# Substitutions in a nanobody designed against antitoxin HicB

Target, antitoxin HicB from Chromatiales (possibly a single domain): MNVNCYIYQITWSPEDDAYLGRCVEFPALSWLASTPEEALLGIRQVIADVIADLEINAESIPEPVDKKHYCKAA

Starting nanobody (both chains numbered sequentially): QVQLVESGGGLVQPGGRLRLSCAASGFTGRPLLTQWYRQSPGTERELVAAIFSSTGRTDYGDSVKGRFTISRDNAKTTVYLEMNSLKPEDTATYYCSASDLDGQYWGRGTQVTVSS

Here is the predicted structure of the unmutated complex.
Amino acid sequence: MNVNCYIYQITWSPEDDAYLGRCVEFPALSWLASTPEEALLGIRQVIADVIADLEINAESIPEPVDKKHYCKAA
Amino acid sequence: QVQLVESGGGLVQPGGRLRLSCAASGFTGRPLLTQWYRQSPGTERELVAAIFSSTGRTDYGDSVKGRFTISRDNAKTTVYLEMNSLKPEDTATYYCSASDLDGQYWGRGTQVTVSS
Repeated sequence: MNVNCYIYQITWSPEDDAYLGRCVEFPALSWLASTPEEALLGIRQVIADVIADLEINAESIPEPVDKKHYCKAA
Repeated sequence: QVQLVESGGGLVQPGGRLRLSCAASGFTGRPLLTQWYRQSPGTERELVAAIFSSTGRTDYGDSVKGRFTISRDNAKTTVYLEMNSLKPEDTATYYCSASDLDGQYWGRGTQVTVSS
């Protein structure tokens, strides 16, 4: 599963004094980091690990909602 | 109903050790990710550590790397945070959190105080 096809959002969180990485297709998951680059890498890794877990347990994996704009065909 | 119960907090001297436990029950699905966060009154929440359920991969906040270790038991029902070389700056309420695809759930917290 190509995690780069999902929609990631990196925002500053004043409440957390940190950058928050979120993923639209996995709304319950997030990652806090001190830089936006680290927040993006962190949430991507979270999604990758979660997908591996879902595959191990033969569970449905959320599909990317906008492959056309976020997924390089390959 | 989902319940997360933290335990193992307390008062400890600088340089000391504590082991926190997070016991999970009531999940209808299975958790995918368990995290420890900490927060002092009037401050913002800080990620301490994370462990992924199936892969067992771990990650840590920069301020605790090399001093704290997250782990889980063989039954995967309890997650631990081993805290070593504790500093006054580690004083906080420590919360465990577990996430599945539908939501993120939180415990009530356990207090850790590092003081002379």

All structures and effects on binding are computed predictions, not measurements.

## 1. T55I

The model suggests that T55I leaves affinity about where it was. In the binder's CDR2, T55 only grazes target A52, whereas isoleucine packs against target D49. Elsewhere, framework R45 loses its salt bridge to target D16, which may offset the added packing. The starting design remains the parent.

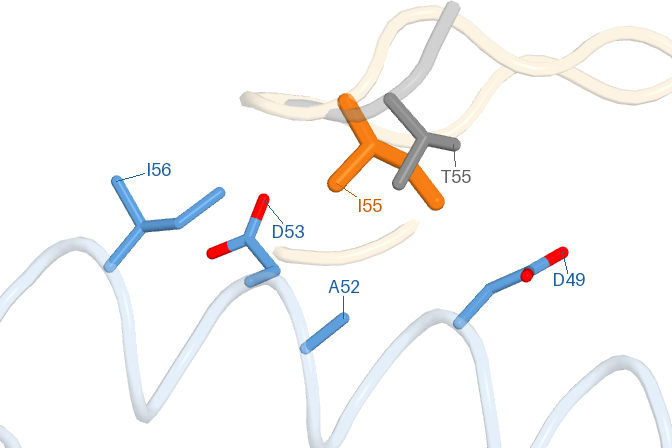
T55I beside target D49, A52, D53 and I56, with the old side chain gray, the new one orange and the target blue. Only one of the repeated predictions is pictured each time, with dashes for its possible hydrogen bonds; a bond that most other predictions lack is treated as absent in the text.

## 2. F52L + S54I + S99N

With F52L + S54I + S99N, the binder's predicted grip loosens. In the parent, CDR2 residue F52 packs against target V46 and D49, S54 hydrogen-bonds to target D53, and CDR3 residue S99 skims target A28 and L29. Isoleucine lacks serine's hydroxyl, but the variant cannot be placed reliably on the target, so no single cause can be assigned. It is dropped.

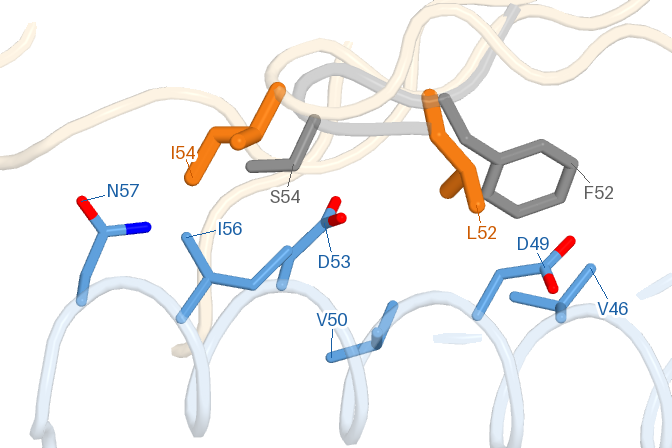
S54I and F52L with target V46, D49, V50, D53, I56 and N57.

## 3. D102Q

If D102Q is introduced, the target is expected to find the binder an essentially unchanged partner. Both side chains at this CDR3 position only brush target A28, so the negative charge appears to matter little. The parent keeps D102.

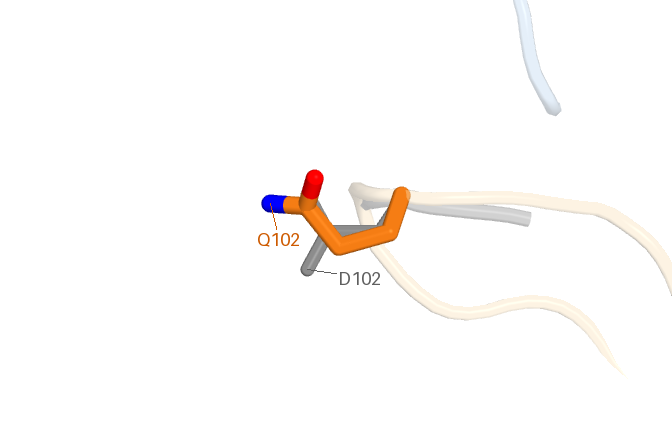
D102Q, with no target residue near enough to be drawn.

## 4. Q35Y

The next change is Q35Y, and the predicted verdict is neutral for binding. Q35, in CDR1, has only glancing contact with target S30 and W31. Tyrosine packs against that tryptophan, but the aromatic contact brings no evident benefit and is not adopted.

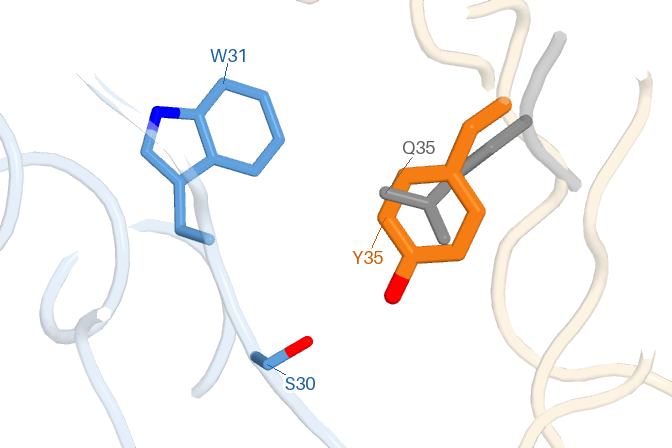
Q35Y next to target S30 and W31.

## 5. R30N + Q35F + F52W

The model suggests that R30N + Q35F + F52W lowers affinity. The parent's CDR1 residue R30 forms salt bridges with target D53 and E59, which neutral asparagine cannot reproduce. The other substitutions put larger rings where the binder meets target W31 and V46. Lost charge or crowding could be responsible, but the modelled complex is too uncertain to tell. The parent stands.

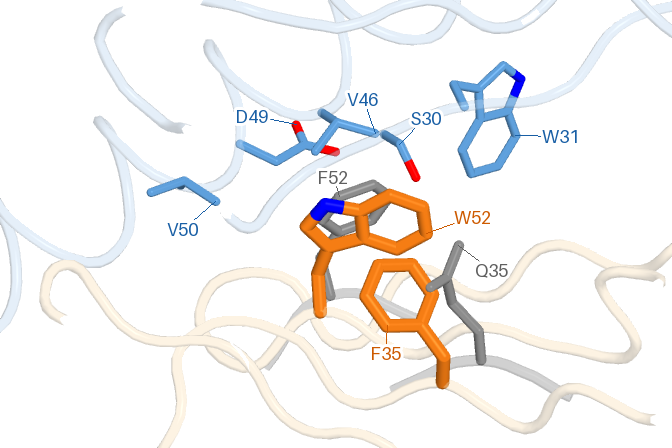
F52W and Q35F with target S30, W31, V46, D49 and V50.

## 6. S53M

Altering the binder by S53M greatly tightens its predicted grip. The CDR2 serine lies at the edge of contact with target D53, and methionine makes no consistent contact with the target at all.

The differences lie elsewhere. Binder Q35, E44 and S99 gain hydrogen bonds involving the backbone at target S30, D17 and A28, respectively, while binder S54 stops hydrogen-bonding to target D53. Methionine may therefore act indirectly, by changing how the loop and the whole binder settle. This variant becomes the parent.

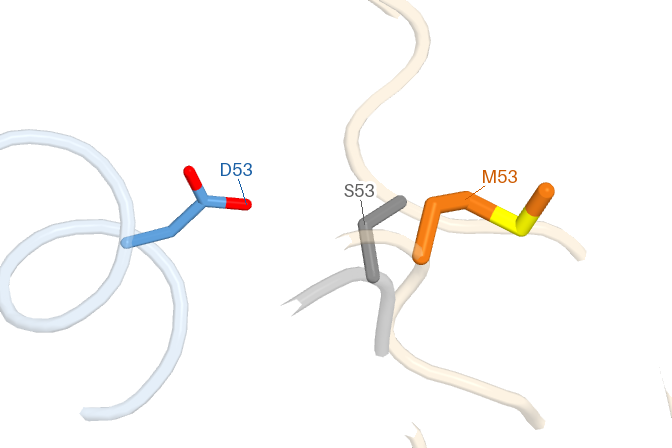
S53M near target D53.

## 7. F52M + S54G + T55I

With F52M + S54G + T55I in CDR2, the target is expected to find the binder a much tighter partner. M52 retains the packing of F52 against target V46 and D49. G54 largely withdraws from target D53, while I55 packs against D49 and D53, where threonine only grazed target I56. Binder L33 and R57 gain packing against target L29 and Q45, respectively, although binder R30 loses contact with target N57 and framework E44 loses hydrogen bonds.

Flexible methionine and small glycine may let the loop fit the target helix more closely. T55I alone was neutral in an earlier parent, and no substitution can be credited separately. All three are carried forward.

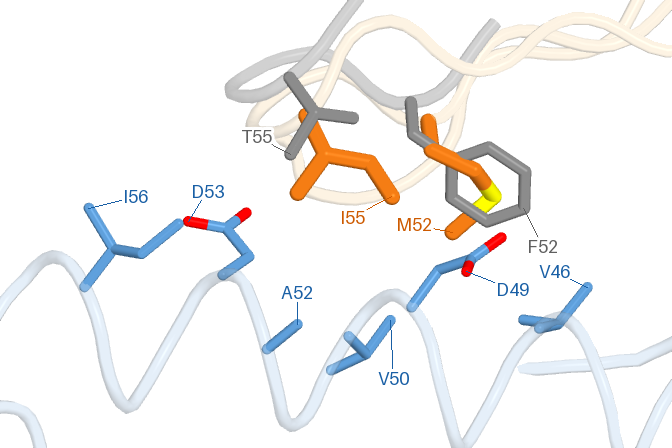
F52M and T55I with target V46, D49, V50, A52, D53 and I56.

## 8. A50F

For A50F, the predicted verdict is strongly destabilizing for binding. Both alanine and phenylalanine at this CDR2 position pack against target W31. With the ring present, however, binder L33 loses contact with target L29, and binder M52 with target V46. The extra bulk probably pushes neighboring surfaces apart, and A50 is retained.

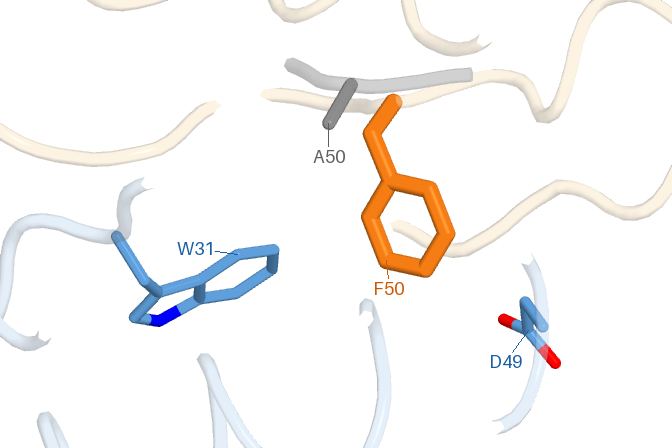
A50F beside target W31 and D49.

## 9. R30F

The model suggests that R30F leaves affinity far lower than before. The salt bridges to target D53 and E59 disappear, and phenylalanine finds no lasting contact in their place. Binder I55 also loses its packing against target D53. This substitution isolates position 30 and suggests that the acidic patch calls for a long, positively charged side chain. R30 stays.

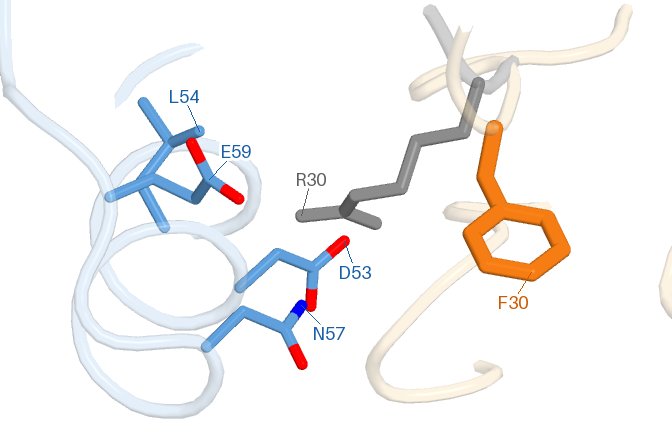
R30F with target D53, L54, N57 and E59.

## 10. R30Y + G54L + R57P

The combination R30Y + G54L + R57P markedly loosens the predicted grip. It removes the arginine that pairs with target D53 and E59, along with the CDR2 arginine that pairs with target D49. Leucine adds bulk near target D53, and proline restricts the backbone. Lost charge pairing is a plausible cause, but no dependable binding arrangement emerges to support it. The variant is discarded.

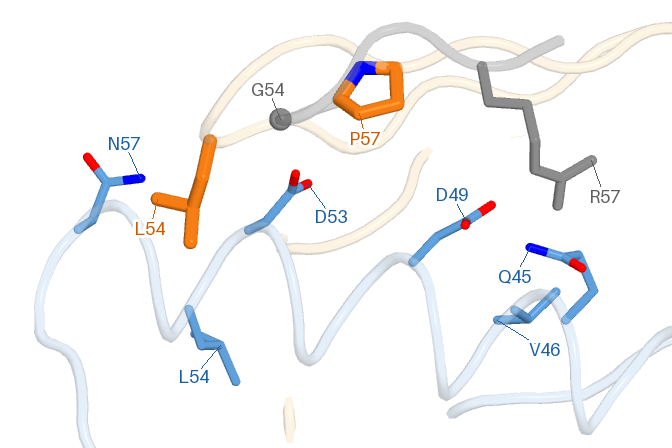
R57P and G54L with target Q45, V46, D49, D53, L54 and N57.

## 11. G54I + R57F + G103Y

If the binder carries G54I + R57F + G103Y, the target is expected to find it a much looser partner. I54 packs against target D53. F57 keeps contact with target Q45 but loses the packing and salt bridge to D49. In CDR3, Y103 only brushes target A28, as glycine did.

Framework contacts also shift: binder E44 and R45 engage target E15, and binder L47 moves from target W31 to L32. The lost salt bridge and altered seating may both contribute. None of the substitutions is kept.

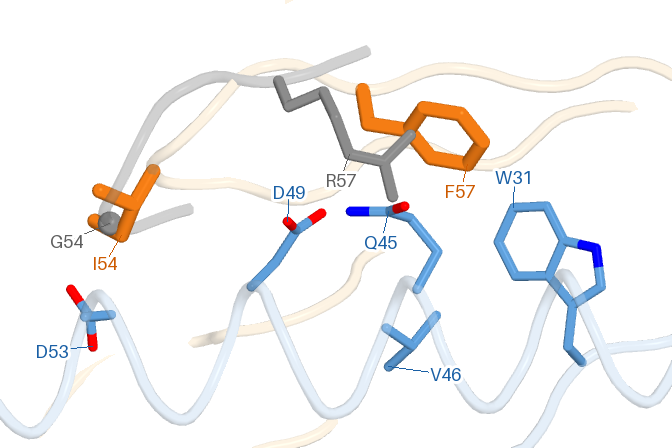
R57F and G54I with target W31, Q45, V46, D49 and D53.

## 12. L32S

The change L32S is predicted to be strongly destabilizing for binding. The CDR1 leucine packs against target V50, whereas serine scarcely reaches target V50 or L29. A short polar side chain probably leaves this hydrophobic patch poorly covered. The parent keeps its leucine.

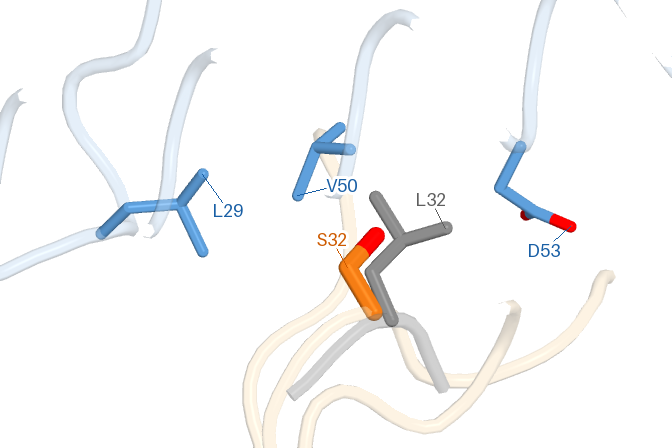
L32S near target L29, V50 and D53.

## 13. M52F + G54S + I55S

The model suggests that M52F + G54S + I55S reduces affinity. The restored F52 still packs against target V46 and D49, and the restored S54 packs against target D53. S55, however, loses the contacts that isoleucine made with D49 and D53. Binder L33 and R57 also lose packing, although binder R30 regains target N57. The result supports the parent's CDR2 combination without isolating any member, and that combination stays.

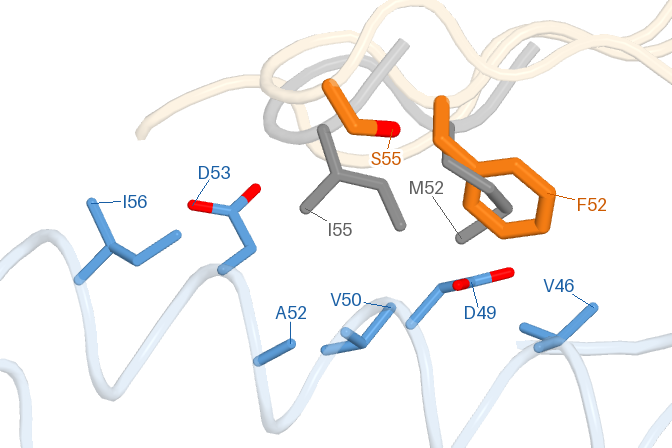
M52F and I55S with target V46, D49, V50, A52, D53 and I56.

## 14. P31I

Altering the binder by P31I tightens its predicted grip. Neither proline nor isoleucine at this CDR1 position touches the target consistently, but the adjacent R30 regains packing against target N57. Removing proline's backbone constraint may help the arginine settle, although the contacts offer only indirect evidence. This variant becomes the parent.

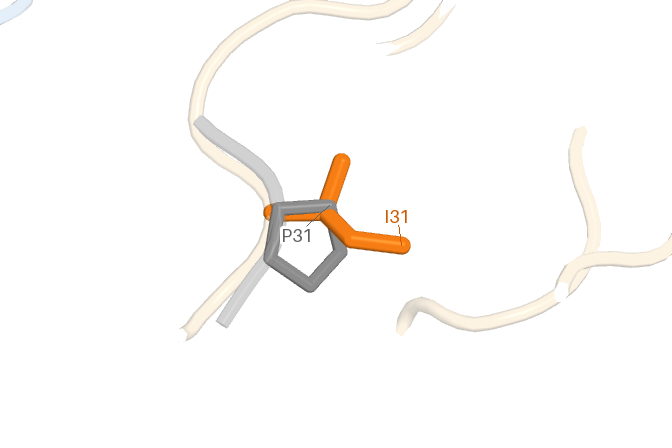
P31I, with no target residue close enough to be shown.

## 15. R30F + R57K + L101K

With R30F + R57K + L101K, the target is expected to find the binder a far looser partner. F30 again forfeits the salt bridges to target D53 and E59. K57 preserves the salt bridge to target D49 but loses packing against Q45. In CDR3, K101 gives up leucine's hydrophobic contact with target F26. Binder L33, M52 and I55 also lose packing on the target helix.

R30F alone was very unfavorable in the previous parent, so the lysines cannot be judged individually. The parent is unchanged.

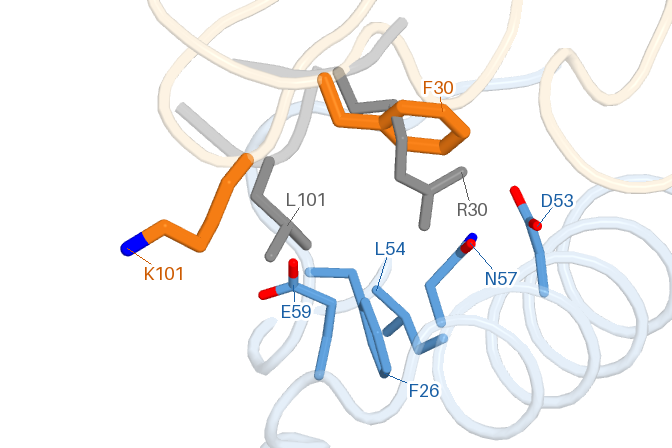
R30F and L101K with target F26, D53, L54, N57 and E59.

## 16. S99K

For S99K, the predicted verdict is strongly destabilizing for binding. The CDR3 serine hydrogen-bonds to the backbone of target A28, whereas lysine packs against target L29 instead. Binder Q35 and Y37 lose their hydrogen bonds to the backbone of target S30 and L32, and binder L33 loses contact with target L29. The long side chain probably prevents close approach along this stretch. S99 is retained.

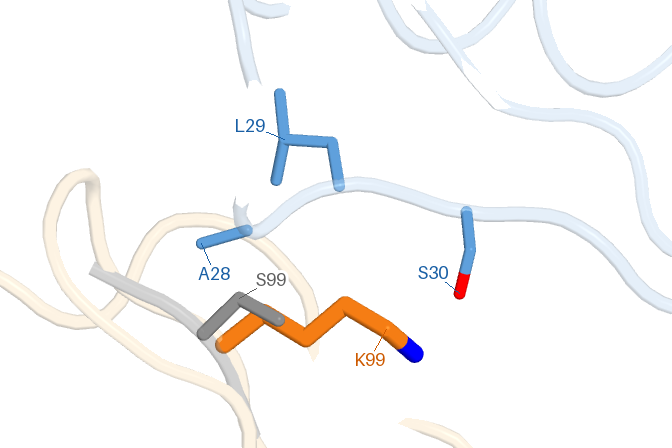
S99K beside target A28, L29 and S30.

## Final design and target preferences

The best design is variant 14, which carries P31I + F52M + S53M + S54G + T55I. It has a confidently modelled interface and is predicted to bind far better than the starting nanobody.

Final sequence: QVQLVESGGGLVQPGGRLRLSCAASGFTGRILLTQWYRQSPGTERELVAAIMMGIGRTDYGDSVKGRFTISRDNAKTTVYLEMNSLKPEDTATYYCSASDLDGQYWGRGTQVTVSS

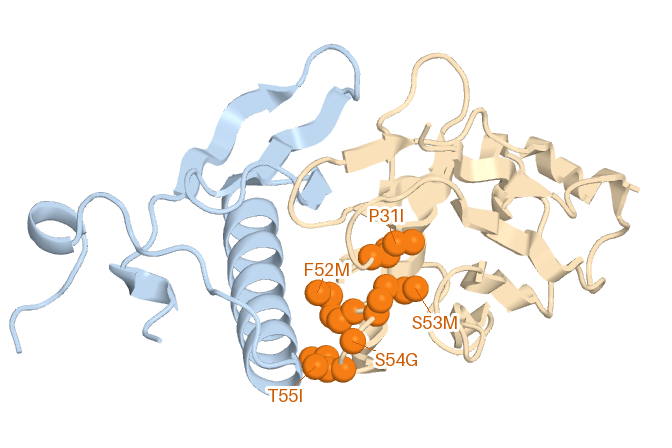
The final complex, with the target pale blue, the binder pale orange and side chains that differ from the start as orange spheres.

The predictions favor positive charge facing the target's acidic helix. Binder R30 pairs with target D53 and nearby E59, and binder R57 with target D49, although position 57 is never varied alone. They also favor well-fitted hydrophobic side chains: binder L32 against target V50, a small A50 against target W31, and M52 and I55 along the helix in combination with G54. M53 and I31 appear to help indirectly.

Along target A28 to L32, the favored arrangement has polar binder residues Q35, Y37 and S99 hydrogen-bonding to the backbone. Binder L101 covers target F26, and framework R45 pairs with target D16, though neither is tested in isolation.

The predictions argue against an aromatic ring at binder position 30 or 50, a small polar residue at 32, and a long charged one at 99. Bulky residues at 54 are also suspect, but appear only alongside other substitutions.